The binder covered a patch of a DUF5615 domain-containing protein from the Bacteroidota/Chlorobiota group, where a helical face lay beside a short loop and the strand that followed it. The patch mixed hydrophobic side chains with charged ones, most of them acidic. The binder was a nanobody of 126 residues, numbered sequentially along the chain rather than by an antibody scheme.

Target sequence: MTVLLDHDVPHSLRSEFPEGCEVVTAGYQGWADLDDAELLSKAEEEFETFVTLDTSLVHQQNVAPHNLGVVVIDVHPIVPDALKRHMGKVNSALSLAAEEKKTVVVSEDGISLLPS

Starting nanobody: DVQLVESGGGLVQAGGSLRVSCAASGRTSVVLAMGWFRQAPGKEREFVAAILLYDGSTYYADSVKGRFTISRDSAKNTVYLQMNSLKPEDTAVYYCAAGVSVLENKIGTPELYAYWGQGTQVTVSS

In silico complex, binder last:
């Protein structure tokens, strides 16, 4: 599975993904300065999934890609140690998002597939 | 999609034990929770137990807590319900359910489960 990490996702989370995942950051792709619509458009062309901390994507239905699974991590505080405690849920959400080509939100309360 | 097949139901005397199983097949990678519900004749379906597949957390209805244990075998995509100290009130059809979304504070809500088995009868005699 190919995974693009948004630039705001801590690099230390890369090691928390399963070994079968190819994890690439937006910074490594040279895409750190793209806006959300441009980033999602490019990600859809080259990646199966996209992981972000940007909860604003929950409300932006017009930028939702058709061939990309999106995982939004909505866990606080936004620090590596807190995020790592929820990587079990993130990895399950990643599989679901990839299968459904939809946005999945990971929160402290669980995992939610966004309606479409 | 996901298919669920229950097994292990039967007749048992009060105070006895029984283990029911639920085997999942198909697109099992999308399943995030598995649970058991039961329905006695003339009654509403009620929550029994659930397990979260991503962290192994378990949940029980108050009526079965301490007597029933839910567990999983991830290699076989199978969930078990070990039922001890059975009572006549435990007589019901037991349904396996699978969820592709999880709200941990609503784990006993039937509407959160997308897939259901056909059920297995458990009868507890006096």
């Amino acid at each position: 599975m190919t995974v693009l990490l948004d630039h705001d996702v801590p690099h230390s989370l890369r090691s928390e993904f399963p070994e079968g995942c190819e994890v690439v950051t937006a910074g490594y792709q040279g895409w750190a300065d793209l806006d959300d619509a441009e980033l999602l458009s490019k990600a859809e062309e080259e990646f199966e999934t996209f992981v972000t901390l940007d909860t604003s994507l929950v409300h932006q239905q017009n930028v939702a890609p058709h061939n990309l699974g999106v995982v939004v991590i909505d866990v606080h505080p936004i620090v590596p140690d807190a995020l790592k405690r929820h990587m079990g849920k993130v990895n399950s959400a990643l599989s679901l998002a990839a299968e459904e080509k939809k946005t999945v939100v990971v929160s402290e309360d669980g995992i939610s597939l966004l309606p479409s | 999609d996901v298919q669920l097949v229950e097994s292990g139901g039967g007749l048992v005397q009060a105070g006895g034990s029984l283990r029911v199983s639920c085997a999942a097949s198909g697109r099992t990678s999308v399943v995030l929770a598995m649970g058991w519900f039961r329905q006695a004749p003339g009654k509403e379906r009620e929550f029994v137990a659930a397990i979260l597949l991503y962290d192994g957390s378990t949940y029980y209805a108050d009526s079965v807590k301490g007597r029933f244990t839910i567990s999983r075998d991830s290699a076989k995509n199978t969930v078990y319900l070990q039922m001890n100290s059975l009572k006549p009130e435990d007589t019901a059809v037991y349904y396996c359910a699978a969820g592709v979304s999880v709200l941990e504070n609503k784990i006993g809500t039937p509407e959160l489960y997308a897939y259901w088995g056909q059920g297995t009868q458990v009868t507890v005699s006096s």

All structures and outcomes here came from computational prediction, and none was measured.

At the start, CDR1 lay against the helical face. Its Arg27 formed salt bridges with the target's Glu99 and Glu100, Val30 packed against Leu96 and Glu99, and Leu32 against Ser92 and Ile111. In CDR2, Tyr54 rested on the target's Lys89 and Ile111. In CDR3, Val102 and Glu104 made backbone-to-backbone hydrogen bonds with the target's Ile111 and Asp109, respectively.

In the first trial, with Y54R, the modelled complex seemed more loosely bound than the starting one. Tyr54 had laid its ring against the target's Lys89 and Ile111, whereas the arginine variant had no reliable pose. Replacing a flat ring with a flexible, positively charged chain next to a lysine may have both cost packing and added repulsion.

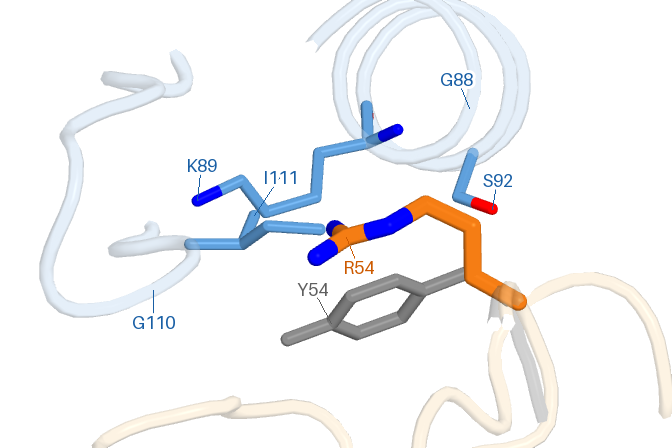
Y54R overlaid on the starting pose near the target's Lys89 and Ile111, with the old side chain gray, the new one orange and target residues blue. In every panel, a dashed line is a polar contact in that particular model; only those that persist from model to model count as bonds in the text.

In the second trial, the V30T/Y54F/S101D variant was predicted to bind worse. Threonine added a hydroxyl where Val30 had packed against the target's Leu96 and Glu99, and phenylalanine removed the hydroxyl of Tyr54. Aspartate brought a negative charge to CDR3, where Ser101 had only grazed the target's strand from Ile111 to Leu113. The variant could not be placed with confidence, and no single change could be blamed.

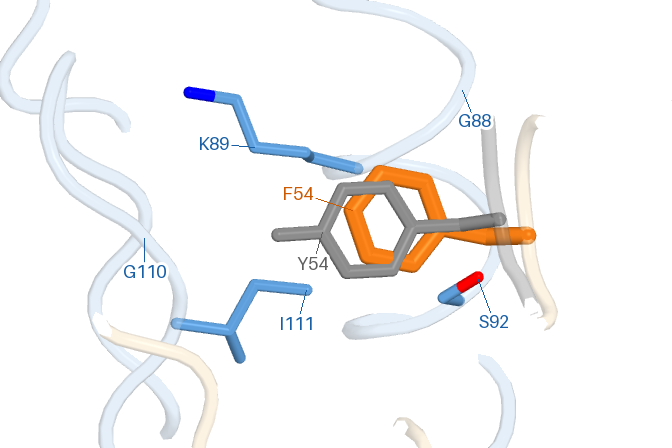
Y54F with the target's Lys89, Ser92 and Ile111.

When Y54L was introduced in the third trial, the complex was predicted to be weaker. Leucine kept the position hydrophobic, yet no dependable pose replaced the one in which tyrosine met the target's Lys89 and Ile111. Hydrophobicity alone was apparently not enough, perhaps because leucine lacked the ring's reach and flat face.

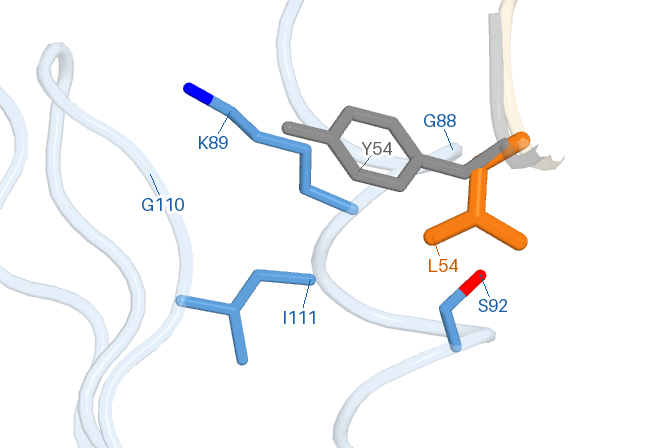
Y54L overlaid on the starting pose beside the target's Lys89 and Ile111.

With L32S/Y54S/E104R, the fourth trial, the target was expected to find the nanobody a looser partner. Small, polar serines replaced Leu32 and Tyr54, which had both packed on the target's Ile111, and the charge was reversed where Glu104 had lain against Asp109 and Gly110. The pose became uncertain. Lost hydrophobic cover was a plausible cause, though the arginine's effect could not be separated from it.

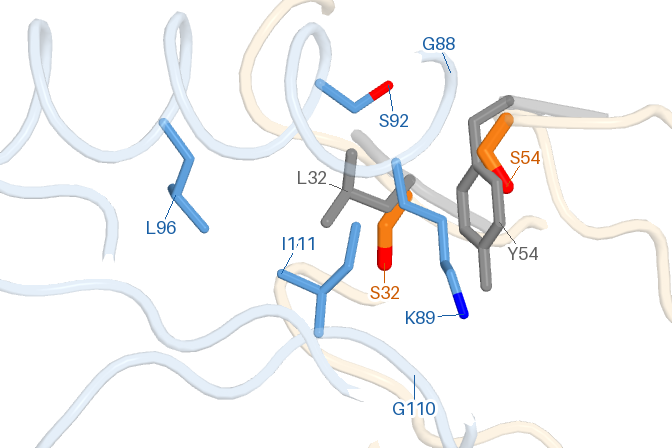
Y54S and L32S overlaid on the starting pose near the target's Lys89, Ser92, Leu96 and Ile111.

With V102N in the fifth trial, predicted binding weakened. Val102 had paired its backbone with that of the target's Ile111, and the asparagine variant found no convincing pose. Although the side chain took no part in that bond, β-branched valine favors an extended backbone and may have held this stretch of CDR3 in shape for pairing.

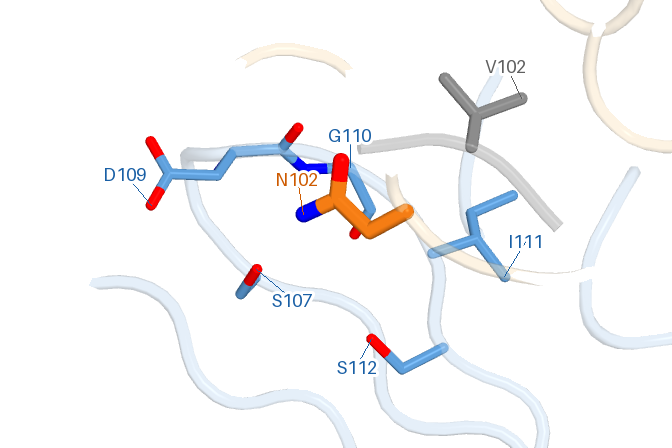
V102N beside the target's Asp109, Gly110, Ile111 and Ser112.

Predicted binding strength for the Y54H variant, the sixth trial, was lower than for the starting design, still the best design so far. Histidine offered an aromatic ring, but the model no longer placed the nanobody reliably. The smaller, more polar ring was probably a poor substitute for tyrosine against the target's Ile111 and the aliphatic stem of Lys89.

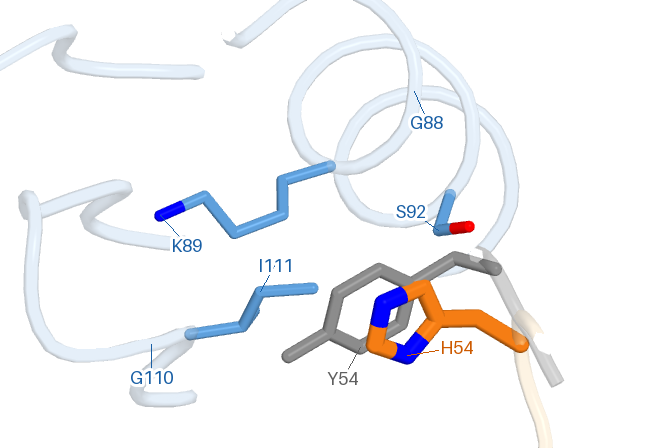
Y54H near the target's Gly88, Lys89 and Ile111.

With N105S in the seventh trial, the modelled complex seemed more tightly bound. Asn105 in CDR3 had made no lasting contact, whereas serine hydrogen-bonded to the target's Asp109 through both backbone and side chain. A short hydroxyl group and its neighboring backbone amide are well spaced to share a carboxylate, which may explain the gain. In CDR1, Ser29 also picked up a hydrogen bond to the target's Glu99. The change was kept.

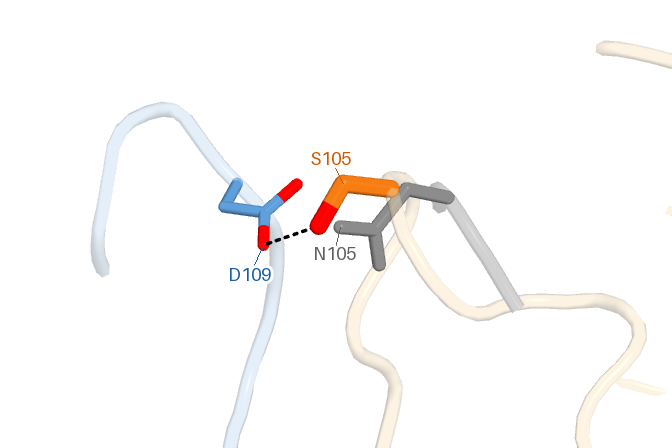
N105S beside the target's Asp109.

The eighth trial added L103S, and the variant was predicted to bind better still. Leu103 in CDR3 had only brushed the target's Asp109 and Ser112, while serine formed a hydrogen bond to Asp109. A hydrophobic side chain that did little at the interface had given way to a donor that seemed to suit the acidic loop. The best design so far now carried both new serines.

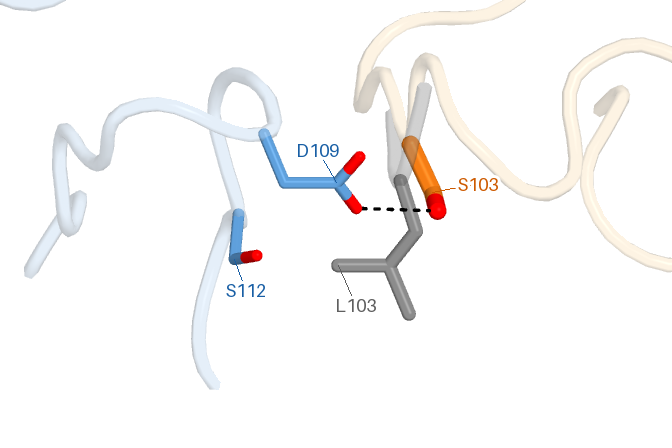
L103S with the target's Asp109 and Ser112.

When R27K/L32Y/S103N was introduced in the ninth trial, the predicted complex was far weaker. In the best design so far, Arg27 had paired with the target's Glu100, Leu32 had packed on Leu96 and Ile111, and Ser103 had bonded to Asp109. The variant had no trustworthy pose. Lysine kept the charge without arginine's broad bonding group, tyrosine may have crowded the helix, and asparagine may have been too long, but the trial could not tell these apart.

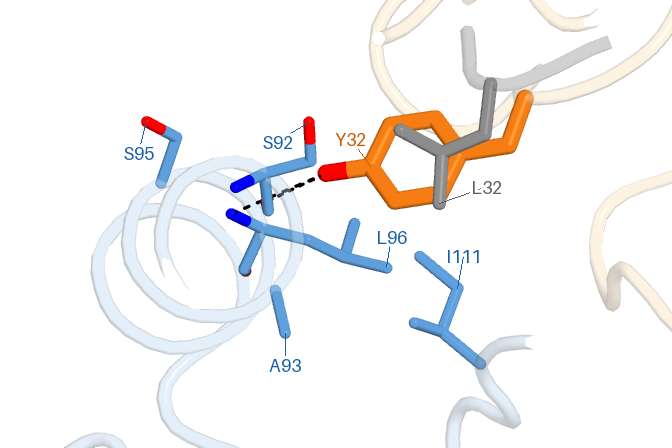
L32Y near the target's Ser92, Leu96 and Ile111.

The tenth trial, S29R/Y54W/S105P, was expected to give the target a looser partner. Arg29 hardly reached the target's Glu99, to which serine had bonded. Trp54 still packed on Lys89 and Ile111, though not on Ser92, which tyrosine had by then also touched. Pro105 rested against Asp109 but had neither a hydroxyl nor a backbone amide hydrogen to donate, and hydrogen bonds from the binder's Ser103 and Glu104 to that aspartate also disappeared. Those losses were a likely cause, though the other changes may have contributed.

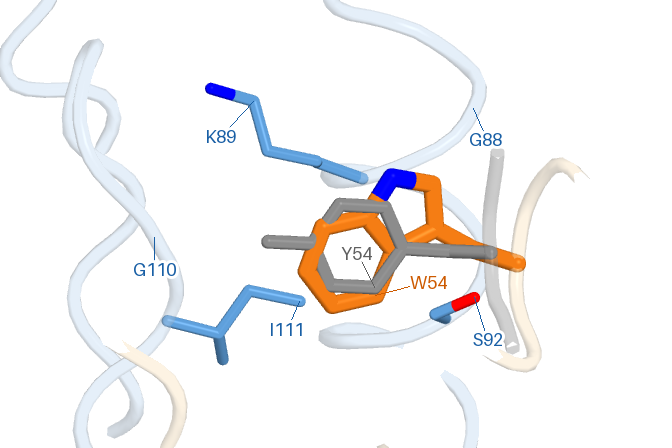
Y54W with the target's Lys89, Ser92 and Ile111.

With S101V in the eleventh trial, predicted binding held steady. In the best design so far, Ser101 had hydrogen-bonded to the backbone of the target's Leu113. Valine instead packed against Ser112 and Leu113, and the binder's Val100 gained contact with the target's Leu96. The new packing seemed roughly to offset the lost bond, and the change was not kept.

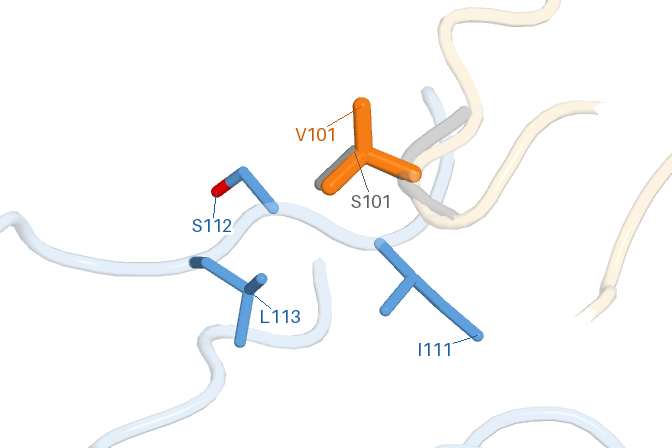
S101V along the target's Ile111, Ser112 and Leu113.

Computed binding strength for R27Y/S29P/V102L, the twelfth trial, fell far below that of the best design so far. Tyrosine removed the charge that had paired with the target's Glu100, and proline removed the hydroxyl that had bonded to Glu99. Leucine lacked the β-branching of the valine that had paired with Ile111. With both CDR1 and CDR3 altered, no pose could be settled on, and the loss could not be assigned to one change.

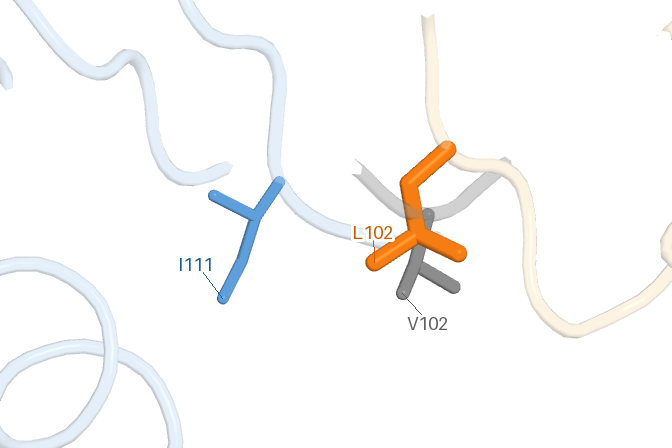
V102L beside the target's Ile111.

With S105Y in the thirteenth trial, the modelled complex seemed much more loosely bound. Tyrosine scarcely touched the target's Asp109, so the serine's hydrogen bonds were gone, as was a backbone bond from the binder's Glu104 to the same residue. A hydroxyl at the end of a large ring apparently could not stand in for one close to the backbone.

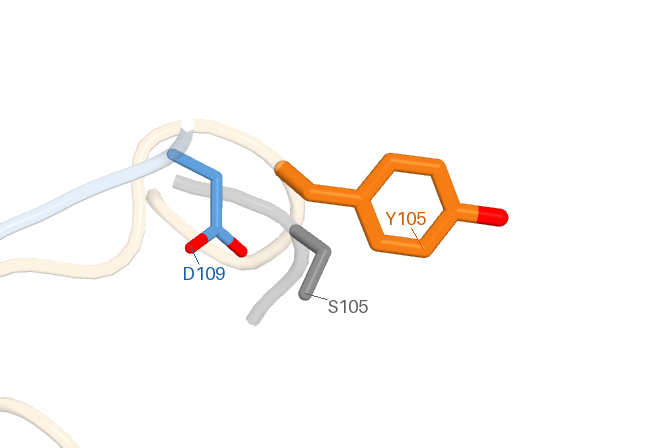
S105Y beside the target's Asp109.

The fourteenth trial, S101N, left predicted binding about the same. Asparagine preserved the serine's hydrogen bond to the backbone of the target's Leu113 and added packing on Ser112. Together with the valine result, this suggested a tolerant position where extra contact brought little benefit. Serine stayed.

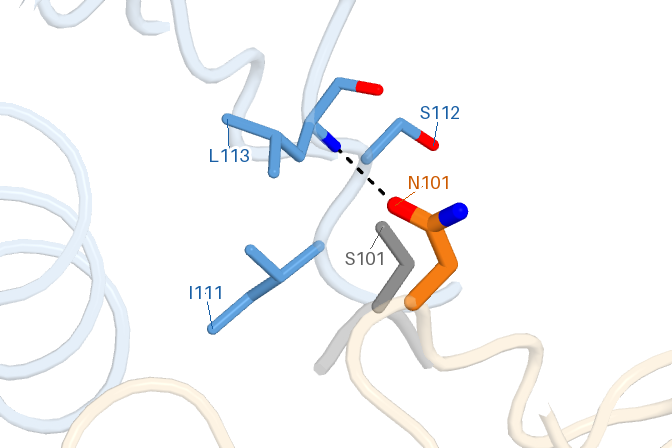
S101N along the target's Ile111, Ser112 and Leu113.

When L53F was introduced in the fifteenth trial, the complex was predicted to be tighter. Neither leucine nor phenylalanine at this CDR2 position made steady contact with the target, so direct contacts did not explain the result. However, the binder's Val100 now packed against the target's Leu96 and Leu113, and the larger ring may have helped by adjusting how the loops sat together. Phe53 joined the best design so far.

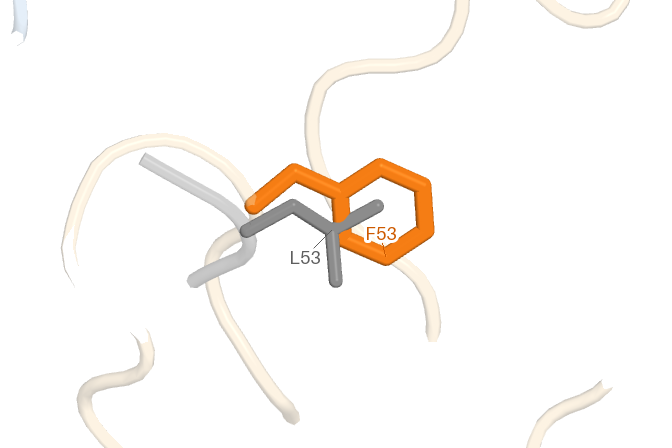
L53F, with no target residue close enough to be drawn.

With R27F in the sixteenth trial, the target was expected to find the nanobody a far looser partner. Arg27 had formed salt bridges with the target's Glu99 and Glu100, while phenylalanine made no stable contact. The binder's Val100 also lost its packing on Leu96 and Leu113. This lone change suggested that the charge pairing helped seat the nanobody well beyond CDR1.

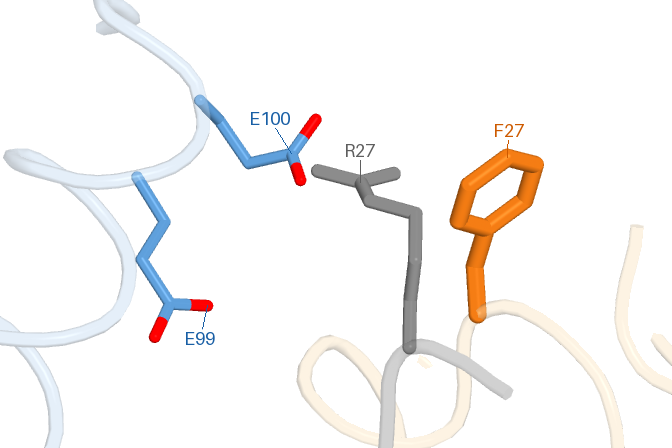
R27F near the target's Glu99 and Glu100.

With S101K/S103I/T109S in the seventeenth trial, predicted binding weakened sharply. Lys101 packed on the target's Ser112 but lost the bond to Leu113, and Ile103 merely grazed Asp109, to which serine had bonded. The binder's position 109 made no steady contact before or after. Val102 gained packing on the target's Gly110, but Glu104 came close to the like-charged Asp109, Arg27 lost its bridge to Glu99, and Val100 lost its packing. The interface seemed to have shifted broadly, with no one change shown to be responsible.

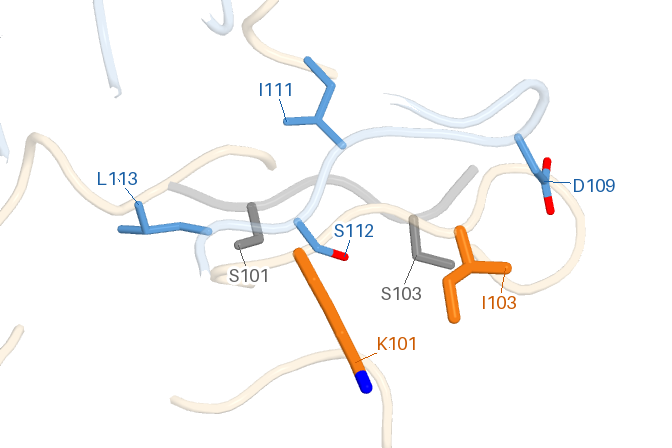
S101K and S103I with the target's Asp109, Ile111, Ser112 and Leu113.

Predicted binding strength for V30I/L52T/S101G, the eighteenth trial, was higher than for the best design so far. Ile30 packed on the target's Leu96 and Glu99 as valine had, and position 52 in CDR2 remained without steady contact. Gly101 gave up the bond to Leu113 and only brushed Ile111. Leu32 regained packing on the target's Ser92, while Val100 lost contact with Leu113. Isoleucine's extra carbon or glycine's flexibility may have improved the fit, but the contacts did not clearly explain the gain. All three changes were kept.

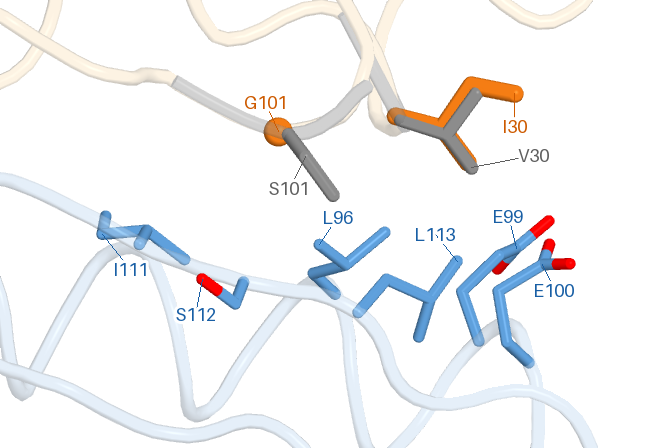
V30I and S101G with the target's Leu96, Glu99, Ile111 and Leu113.

That variant, V30I/L52T/L53F/S101G/L103S/N105S relative to the start, was the best overall. It was predicted to bind far better than the starting nanobody, and its interface was modelled with confidence.

Final nanobody: DVQLVESGGGLVQAGGSLRVSCAASGRTSIVLAMGWFRQAPGKEREFVAAITFYDGSTYYADSVKGRFTISRDSAKNTVYLQMNSLKPEDTAVYYCAAGVGVSESKIGTPELYAYWGQGTQVTVSS

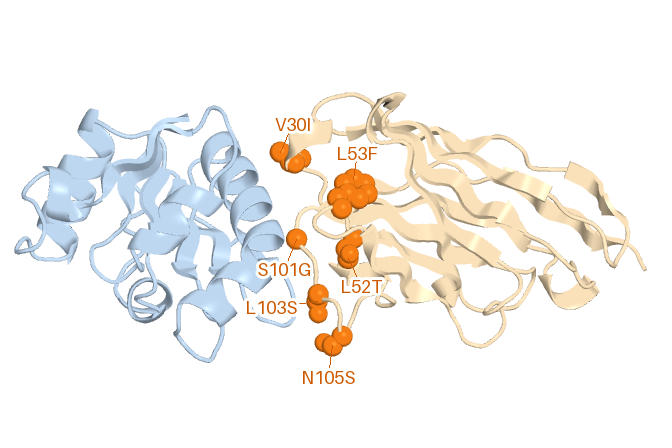
The whole final complex, with the target pale blue, the binder pale orange and the side chains that differ from the start as orange spheres.

The predictions favored a binder that met each part of this patch with different chemistry. The target's Glu99 and Glu100 called for arginine at binder position 27. The surface around its Ser92, Leu96 and Ile111 was covered by aliphatic side chains, Ile30, Leu32 and Val100, while Lys89 and Ile111 were best served by Tyr54. Along the loop and strand, the favored designs kept the backbone pairing of Val102 and Glu104 and offered the target's Asp109 short hydroxyl donors, Ser103 and Ser105. Position 101 was comparatively tolerant, and Phe53 appeared to help indirectly.

The predictions argued against removing the charge at binder position 27, exchanging Tyr54 for arginine, leucine or histidine, replacing Val102 with asparagine, and putting bulky or non-donating residues in place of the serines that faced the target's Asp109.